The starting design is a 124-residue nanobody that sits against a largely helical face of a DNA-binding ferritin-like protein (Dps family) from Actinoplanes xinjiangensis.

Target sequence: MGIRDIIEGKKQWRAHVARVKALPPDYRIVYQEMQKYLFKVGPTDLYDGRLLTGIVDFFEEGAAAGKNVLELIGSDVASFCDGLIKDSPTHRL

Starting nanobody: QVQLQESGGGLVQAGDSLRLSCAASGRLLSLYTMGWFRQAPGKEREFVAGISRNGGTTHYADFVKGRFTISRDNVKNTVYLQMNSLKPEDTAVYYCAADRSKTLSTLPESYDYWGQGTQVTVSS

The predicted pose of the binder on its target:
Amino acid sequence: MGIRDIIEGKKQWRAHVARVKALPPDYRIVYQEMQKYLFKVGPTDLYDGRLLTGIVDFFEEGAAAGKNVLELIGSDVASFCDGLIKDSPTHRL
Amino acid sequence: QVQLQESGGGLVQAGDSLRLSCAASGRLLSLYTMGWFRQAPGKEREFVAGISRNGGTTHYADFVKGRFTISRDNVKNTVYLQMNSLKPEDTAVYYCAADRSKTLSTLPESYDYWGQGTQVTVSS
């Protein structure tokens, strides 16, 4: 990984964080809980943030459609996240 | 935006099987409830099958129950419709659709994104 790749990764992460900060407040709170949960329990071979950016894409679409975050995912953040990662490869043990 | 592309349609004989695929680019299908719909010439688009985000819940229209099976492979970002014992009445354009809502729906207007469709023609 070269110096340009390190700089590119920092730029992409800052852009991602900016997108999260721009979400409506209730979406942002739920996203932060999801991110915390997924880092705690998610498979070790999750993409380089592809799941996280996919969630932000999804939230932006829902917010633009005038839906509240509970209409998209329901009231149980952990249950929603478990569904997202249930078929993912794991490096358990 | 979700971009959906169906494949696997064609011309077959009554009694044959076909497997339709619906692939997505740019988005994770695991975030969406997915459905298959069909439309014959001069008819309204009608629900065929639906599958929940995690694949744990499926629902079928009464006319296809037992012959068709919906499934998903979220690793391959793909949804399938296995169609067995095909009949001439199954002739239609088949559409894959994605719904950001958490609840399965049989109504076309509930679905946010649609593929372009794949033709299935069943001759007697």
């Amino acid at each position: 990984m070269g110096i340009r790749d390190i700089i590119e990764g920092k730029k992409q992460w800052r852009a991602h964080v900016a997108r999260v900060k721009a979400l409506p407040p209730d979406y942002r709170i739920v996203y932060q809980e999801m991110q915390k949960y997924l880092f705690k329990v998610g498979p070790t071979d999750l993409y380089d943030g592809r799941l996280l950016t996919g969630i932000v894409d999804f939230f932006e679409e829902g917010a633009a459609a005038g839906k509240n975050v509970l209409e998209l995912i329901g009231s149980d953040v952990a249950s929603f996240c478990d569904g997202l990662i249930k078929d993912s490869p794991t490096h358990r043990l | 935006q979700v971009q959906l592309q169906e494949s696997g349609g064609g011309l077959v004989q009554a009694g044959d099987s076909l497997r339709l695929s619906c692939a997505a680019s740019g988005r994770l299908l695991s975030l969406y409830t997915m459905g298959w719909f069909r439309q014959a010439p001069g008819k309204e688009r009608e629900f065929v099958a639906g599958i929940s985000r995690n694949g744990g819940t499926t629902h079928y229209a009464d006319f296809v129950k037992g012959r068709f099976t919906i499934s998903r492979d979220n690793v391959k970002n793909t949804v399938y419709l296995q169609m067995n014992s095909l009949k001439p009445e199954d002739t239609a354009v088949y559409y894959c659709a994605a719904d950001r809502s958490k609840t399965l729906s049989t109504l076309p207007e509930s679905y946010d994104y649609w593929g372009q469709g794949t033709q299935v023609t069943v001759s007697s």

Numbering runs sequentially along each chain, with no antibody scheme. In CDR1, binder Leu31 and Tyr32 rest on target Phe58, while binder Arg27 forms salt bridges with target Asp57 and Glu61. CDR2 reaches target Leu72, Phe80 and Lys86, and CDR3 lies over target Phe58, Glu61, Leu72 and Gly74. None of these binders has been made or tested, so every structure and binding effect is a prediction. Each candidate carries substitutions in the binder and is compared with the incumbent, the best design so far.

In CDR1, Leu28 packs against target Arg50 and Leu51, and Leu31 against target Gly54, Phe58, Phe80 and Leu84. Is predicted binding diminished by L28F with L31V? Yes, greatly, and no reliable pose emerges. Valine may be too short to fill that hydrophobic patch, though either substitution could be responsible.

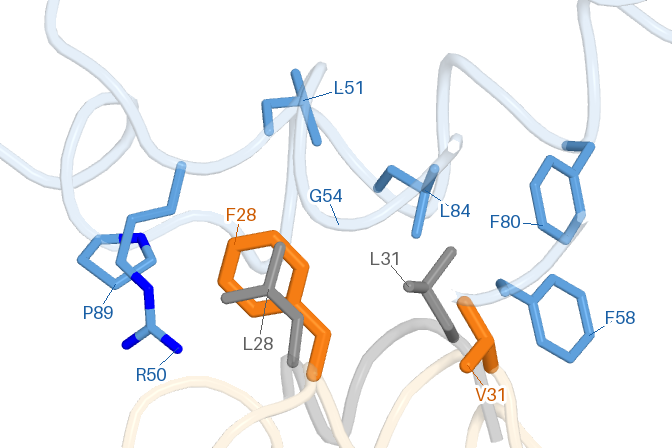
L28F and L31V near target Leu51, Phe58 and Phe80, with old side chains gray, new ones orange and target residues blue. In every panel, a dashed line is a polar contact in that particular model; some don't hold up in repeat predictions, and the text doesn't count them.

In CDR3, Lys102 rests on target Gly74, and Tyr113 packs against and hydrogen-bonds to target Glu61. Are K102A and Y113P likely to strengthen binding? Yes, by prediction, and this candidate becomes the incumbent. Ala102 makes a backbone-to-backbone hydrogen bond with target Glu71, while Pro113 has no lasting contact. A smaller side chain at 102 may let the two backbones approach.

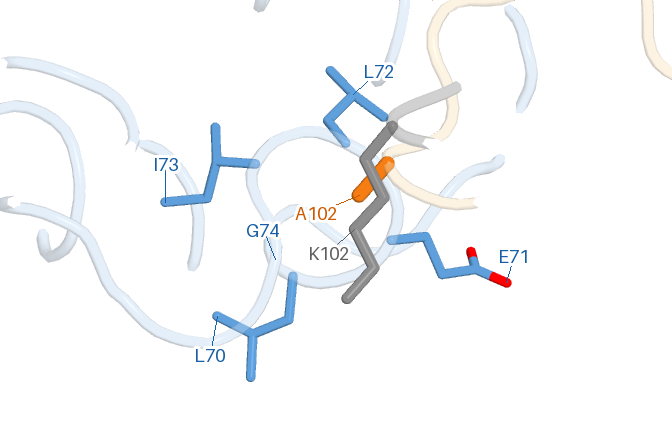
K102A beside target Glu71, Leu72 and Gly74.

Arg53 in CDR2 hydrogen-bonds to the backbone of target Leu72 and packs on target Phe80. Arg100 in CDR3 lies against target Phe58 and Glu61, forming a salt bridge with the latter. What do R53N and R100L do to the modelled interaction? They tighten it greatly, and both are carried forward. Asn53 keeps the arginine's contacts, and Leu100 gives up the salt bridge but packs on target Phe58, Glu61 and Lys67. Compact side chains may fit here better than long, charged ones.

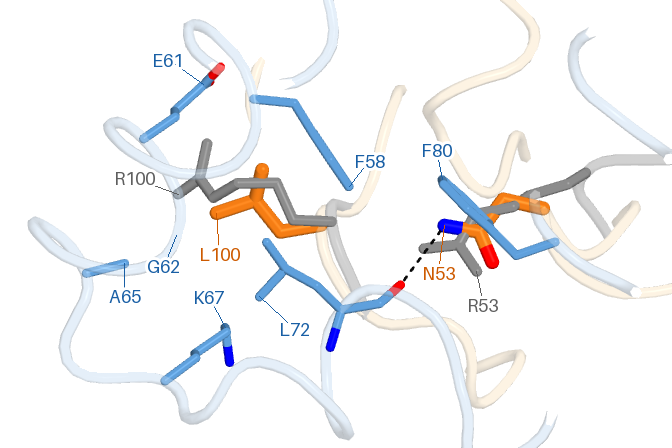
R53N and R100L among target Phe58, Glu61, Lys67, Leu72 and Phe80.

Leu31 now touches target Ile55 as well, and its neighbor Tyr32 packs on target Phe58 and hydrogen-bonds to Glu61. Is the candidate with L31V and Y32I better, worse or tied? Far worse in the prediction, with no dependable pose. Both side chains shorten and isoleucine has no hydroxyl, which probably weakens the hold around target Phe58.

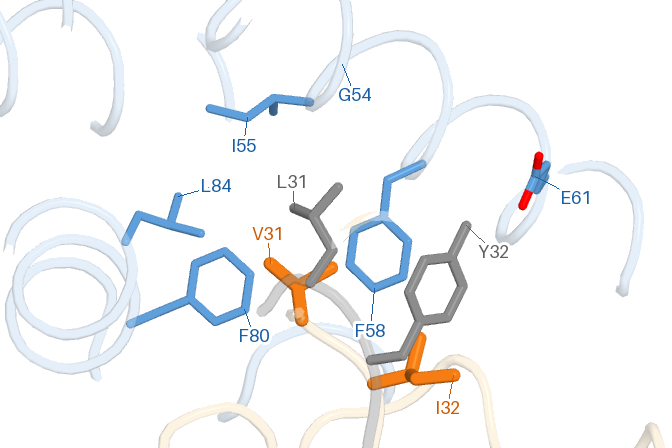
L31V and Y32I near target Ile55, Phe58 and Glu61.

Leu31 fills its hydrophobic patch, while Gly55 in CDR2 only grazes target Ser79. Do L31I and G55L diminish computed binding? Yes, severely. Ile31 keeps most of leucine's partners and Leu55 packs on target Ser79, but binder Asn54 loses its hydrogen bonds to that serine and the backbone of target Asp76. Bulk at 55 may displace the loop.

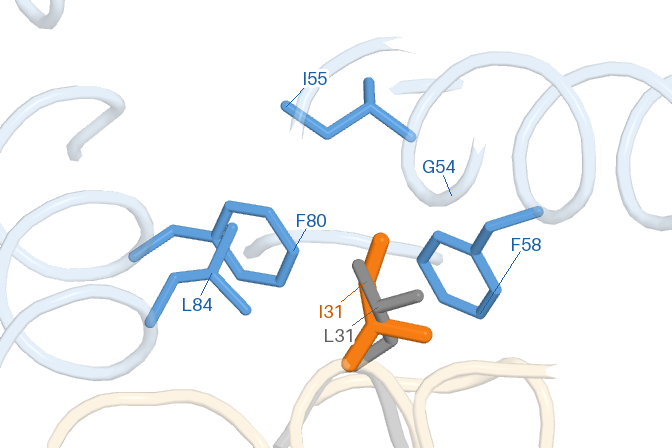
L31I against target Ile55, Phe58, Phe80 and Leu84.

Tyr32 spans target Phe58 and Glu61, and Gly55 lies near target Ser79. Are Y32S and G55R likely to strengthen binding? No, they are predicted to weaken it greatly, and the model cannot place the binder with confidence. Serine probably cannot match tyrosine's reach, and arginine may crowd CDR2.

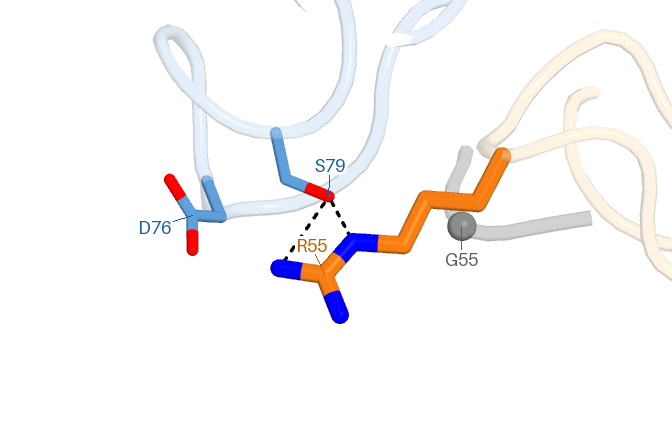
G55R beside target Asp76 and Ser79.

Leu28 rests on target Leu51, and Ser101 in CDR3 hydrogen-bonds to the backbone of target Glu71. What do L28G and S101E do to the predicted interaction? They loosen it drastically, leaving no trustworthy pose. Glycine offers no side chain for packing, and the new glutamate may be repelled by target Glu71.

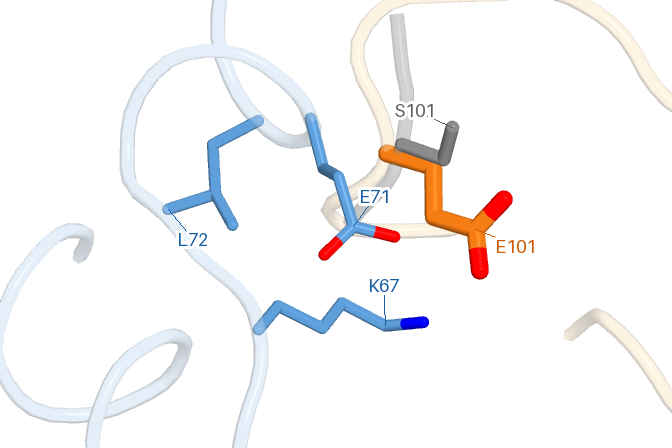
S101E, laid onto the incumbent's pose, near target Lys67, Glu71 and Leu72.

Leu28 leans on target Leu51, and Leu31 on the patch around target Phe58 and Phe80. How does the candidate with L28I and L31Y compare: better, worse or tied? Worse, by prediction. Ile28 makes no stable contact. Tyr31 hydrogen-bonds to the backbone of target Leu51 and Ile55 but no longer packs on Phe80, so the new bonds apparently do not repay the lost packing.

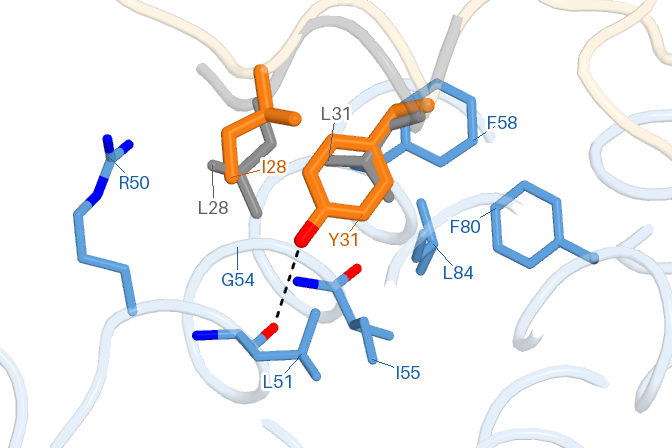
L28I and L31Y near target Leu51, Ile55, Phe58 and Phe80.

With the same two leucines covering target Leu51 and the Phe58 patch, is modelled binding diminished by L28M and L31R? Yes, heavily, and the pose becomes uncertain. Methionine is a fairly conservative change, so the likelier cause is arginine's charge among hydrophobic side chains.

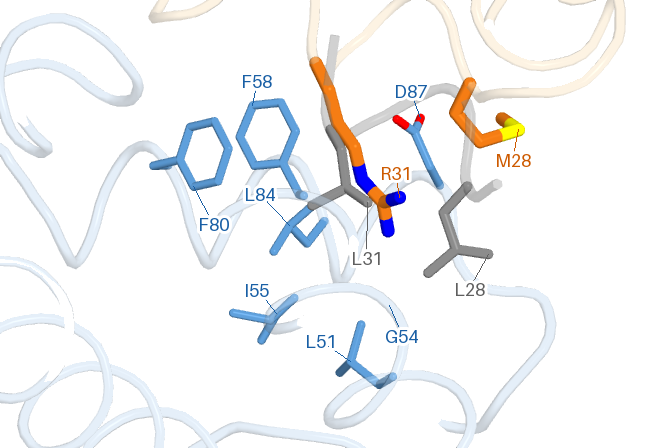
L28M and L31R near target Leu51, Phe58, Phe80 and Leu84.

Tyr32 holds target Phe58 and Glu61, Gly55 brushes target Ser79, and Ser101 bonds to the backbone of target Glu71. Are Y32Q, G55D and S101E likely to strengthen binding? No, a large loss is predicted, with no credible pose. An aromatic ring disappears and negative charges arrive at an already acidic surface, and either could hurt.

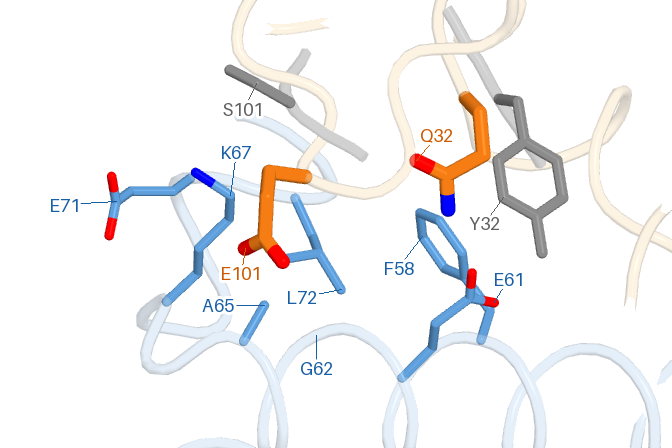
Y32Q and S101E, laid onto the incumbent's pose, near target Phe58, Glu61 and Glu71.

Leu31 and Tyr32 share target Phe58, while Ala102 packs on target Ile73 and pairs its backbone with those of target Glu71 and Leu72. What do L31F, Y32I and A102Y do to the computed interaction? They loosen it sharply, and no convincing pose remains. Rings at 31 and 102 may be too bulky, and the hydroxyl at 32 is gone.

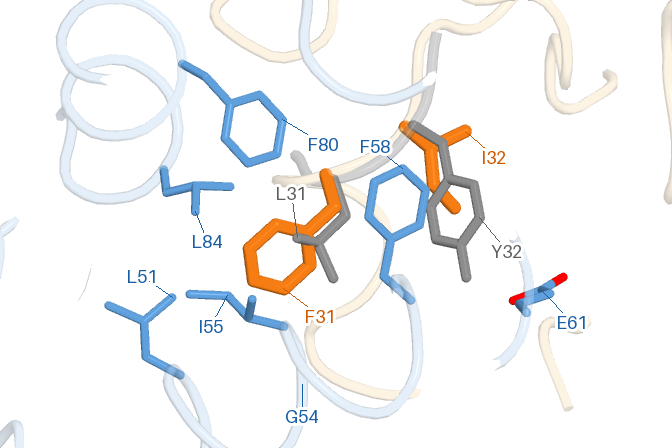
L31F and Y32I, laid onto the incumbent's pose, near target Phe58, Glu61 and Phe80.

Tyr32 contacts target Phe58 and Glu61, and Asn53 contacts target Leu72 and Phe80. Would you call the candidate with Y32R and N53R better, worse or tied? It is predicted to be far worse. Arg32 still packs on target Phe58 and forms a salt bridge with Glu61, and Arg53 keeps the asparagine's partners, so these contacts do not explain the drop. Lost CDR1 packing on target Leu51, Asp57 and Leu84 may contribute.

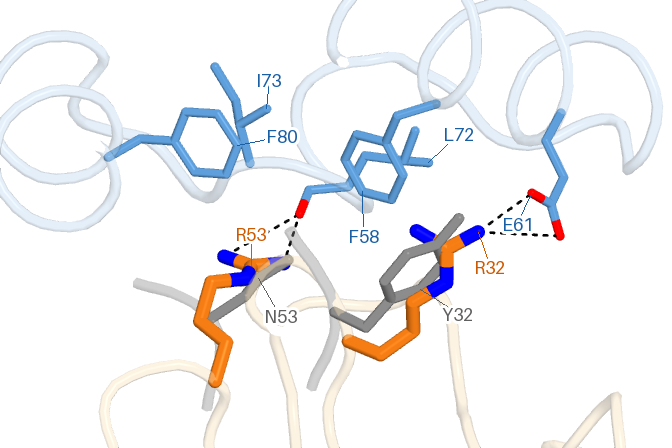
Y32R and N53R near target Phe58, Glu61, Leu72 and Phe80.

Arg27 lies against target Asp57, and Asn53 hydrogen-bonds to the backbone of target Leu72. Is expected binding diminished by R27H and N53F? Yes, greatly, with no reliable placement. Phenylalanine's side chain cannot make that bond, and a mostly neutral histidine may suit the acidic helix less well.

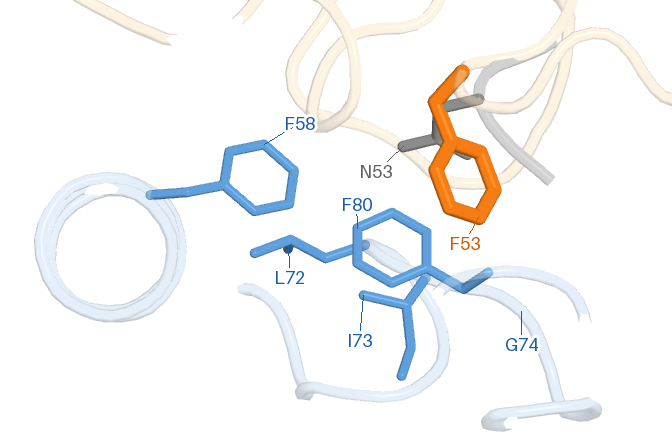
N53F, laid onto the incumbent's pose, near target Leu72, Ile73 and Phe80.

Leu31 and Leu100 both pack on target Phe58, with Leu100 also reaching target Glu61 and Lys67. Are L31I and L100P likely to strengthen binding? No, the prediction is much weaker and the pose unresolved. Proline may distort CDR3, while isoleucine's branch near the backbone may fit poorly at 31.

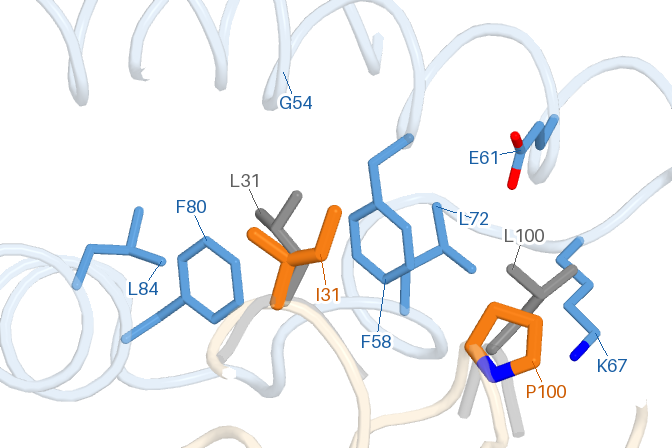
L31I and L100P around target Phe58, Glu61 and Phe80.

Leu28 touches target Leu51, whereas Met34 in CDR1 and Asp112 in CDR3 have no persistent target contact. What do L28F, M34I and D112S do to the predicted interaction? They tighten it, and all three pass into the new incumbent. Phe28 covers target Arg50 as well as Leu51, and binder Leu100 gains target Leu72. The broader ring plausibly helps, although Ile34 and Ser112, still without steady contacts, could act indirectly. This also points to L31V as the trouble in the first candidate.

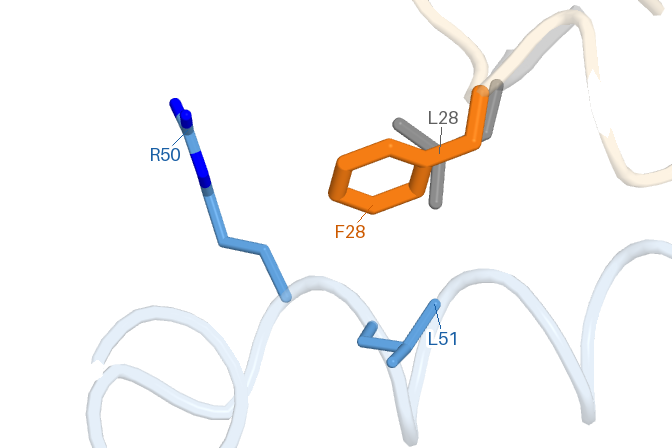
L28F against target Arg50 and Leu51.

Tyr32 bridges target Phe58 and Glu61. Asn54 in CDR2 packs on target Ser79 and Phe80, and hydrogen-bonds to Ser79 and the backbone of target Ile73 and Asp76. Is the candidate with Y32D and N54R better, worse or tied? Far worse as modelled, without a settled pose. Aspartate would face the like charge of target Glu61, and arginine is probably too long for asparagine's network.

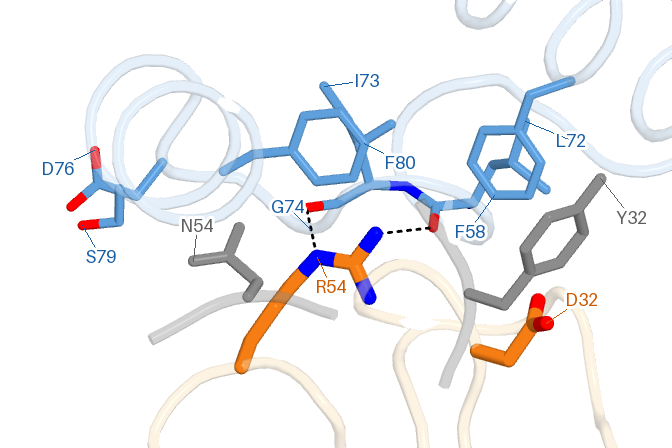
Y32D and N54R near target Phe58, Ile73, Asp76 and Ser79.

Ser30 in CDR1 packs on target Leu84, and Ser101 now only skims target Lys67, Glu71 and Leu72. Do S30D and S101R diminish predicted binding? Yes, they do. Asp30 still touches target Leu84, and Arg101 packs on target Lys67 and Glu71. Repulsion from that lysine, or a charge against the leucine, may outweigh the added contact.

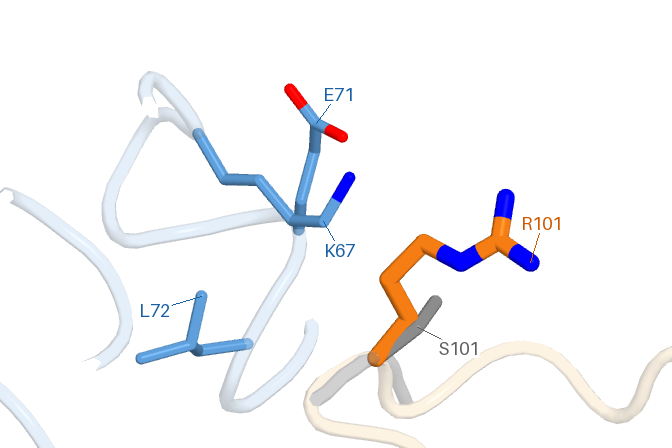
S101R beside target Lys67, Glu71 and Leu72.

Leu100 packs on target Phe58, Glu61, Lys67 and Leu72, while Ala102 pairs with the backbone of target Glu71 and Leu72. Are L100T and A102L likely to strengthen binding? No, they are predicted to weaken it. Thr100 hydrogen-bonds to target Lys67 and Leu102 reaches target Phe80, but the backbone bond from 102 to target Leu72 goes, as do binder Asn54's hydrogen bonds. The larger residue at 102 may push CDR2 aside.

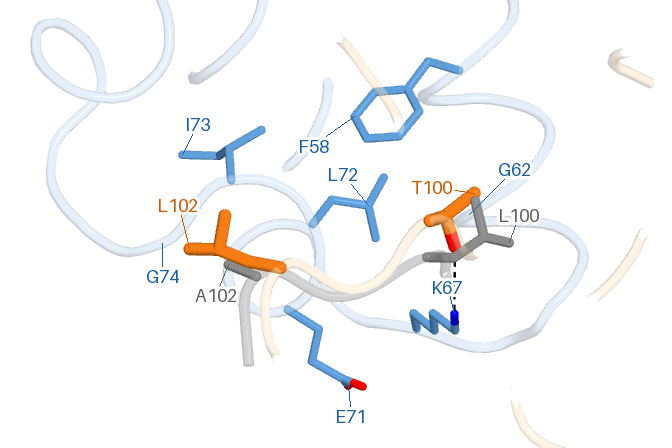
L100T and A102L near target Phe58, Lys67, Glu71 and Ile73.

The best design overall carries L28F, M34I, R53N, R100L, K102A, D112S and Y113P. It has a confidently modelled interface and is predicted to bind far better than the start.

Final sequence: QVQLQESGGGLVQAGDSLRLSCAASGRFLSLYTIGWFRQAPGKEREFVAGISNNGGTTHYADFVKGRFTISRDNVKNTVYLQMNSLKPEDTAVYYCAADLSATLSTLPESYSPWGQGTQVTVSS

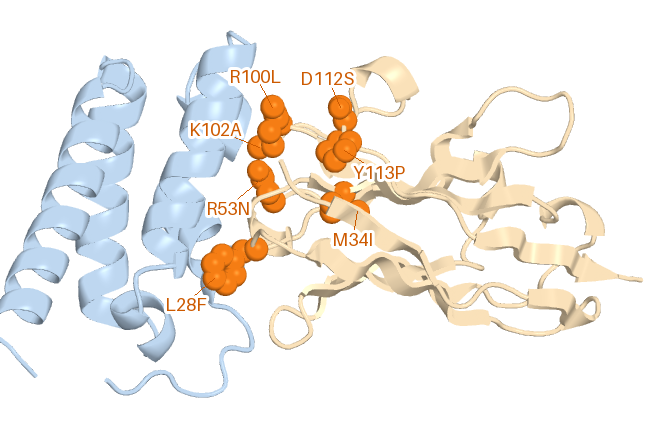
The final complex, with the target pale blue, the binder pale orange and side chains that differ from the start as orange spheres.

What does this target want from a binder? Since substitutions always came in groups, each preference is an inference. The predictions favor hydrophobic cover around target Phe58 and Phe80, supplied by binder Leu31, Tyr32 and Leu100, with the tyrosine also hydrogen-bonding to target Glu61. Every candidate that replaced Leu31 or Tyr32 fares worse. At the edge, they favor Phe28 over target Arg50 and Leu51, with Arg27 retained near the acidic helix.

Along the target stretch from Glu71 to Ser79, they favor small residues that make close hydrogen bonds, mostly to backbone: binder Asn53, Asn54, Gly55 and Ala102. They disfavor bulk at those positions, a charge of either sign at 101, and trading hydrophobic packing at 31 or 100 for extra polar contacts.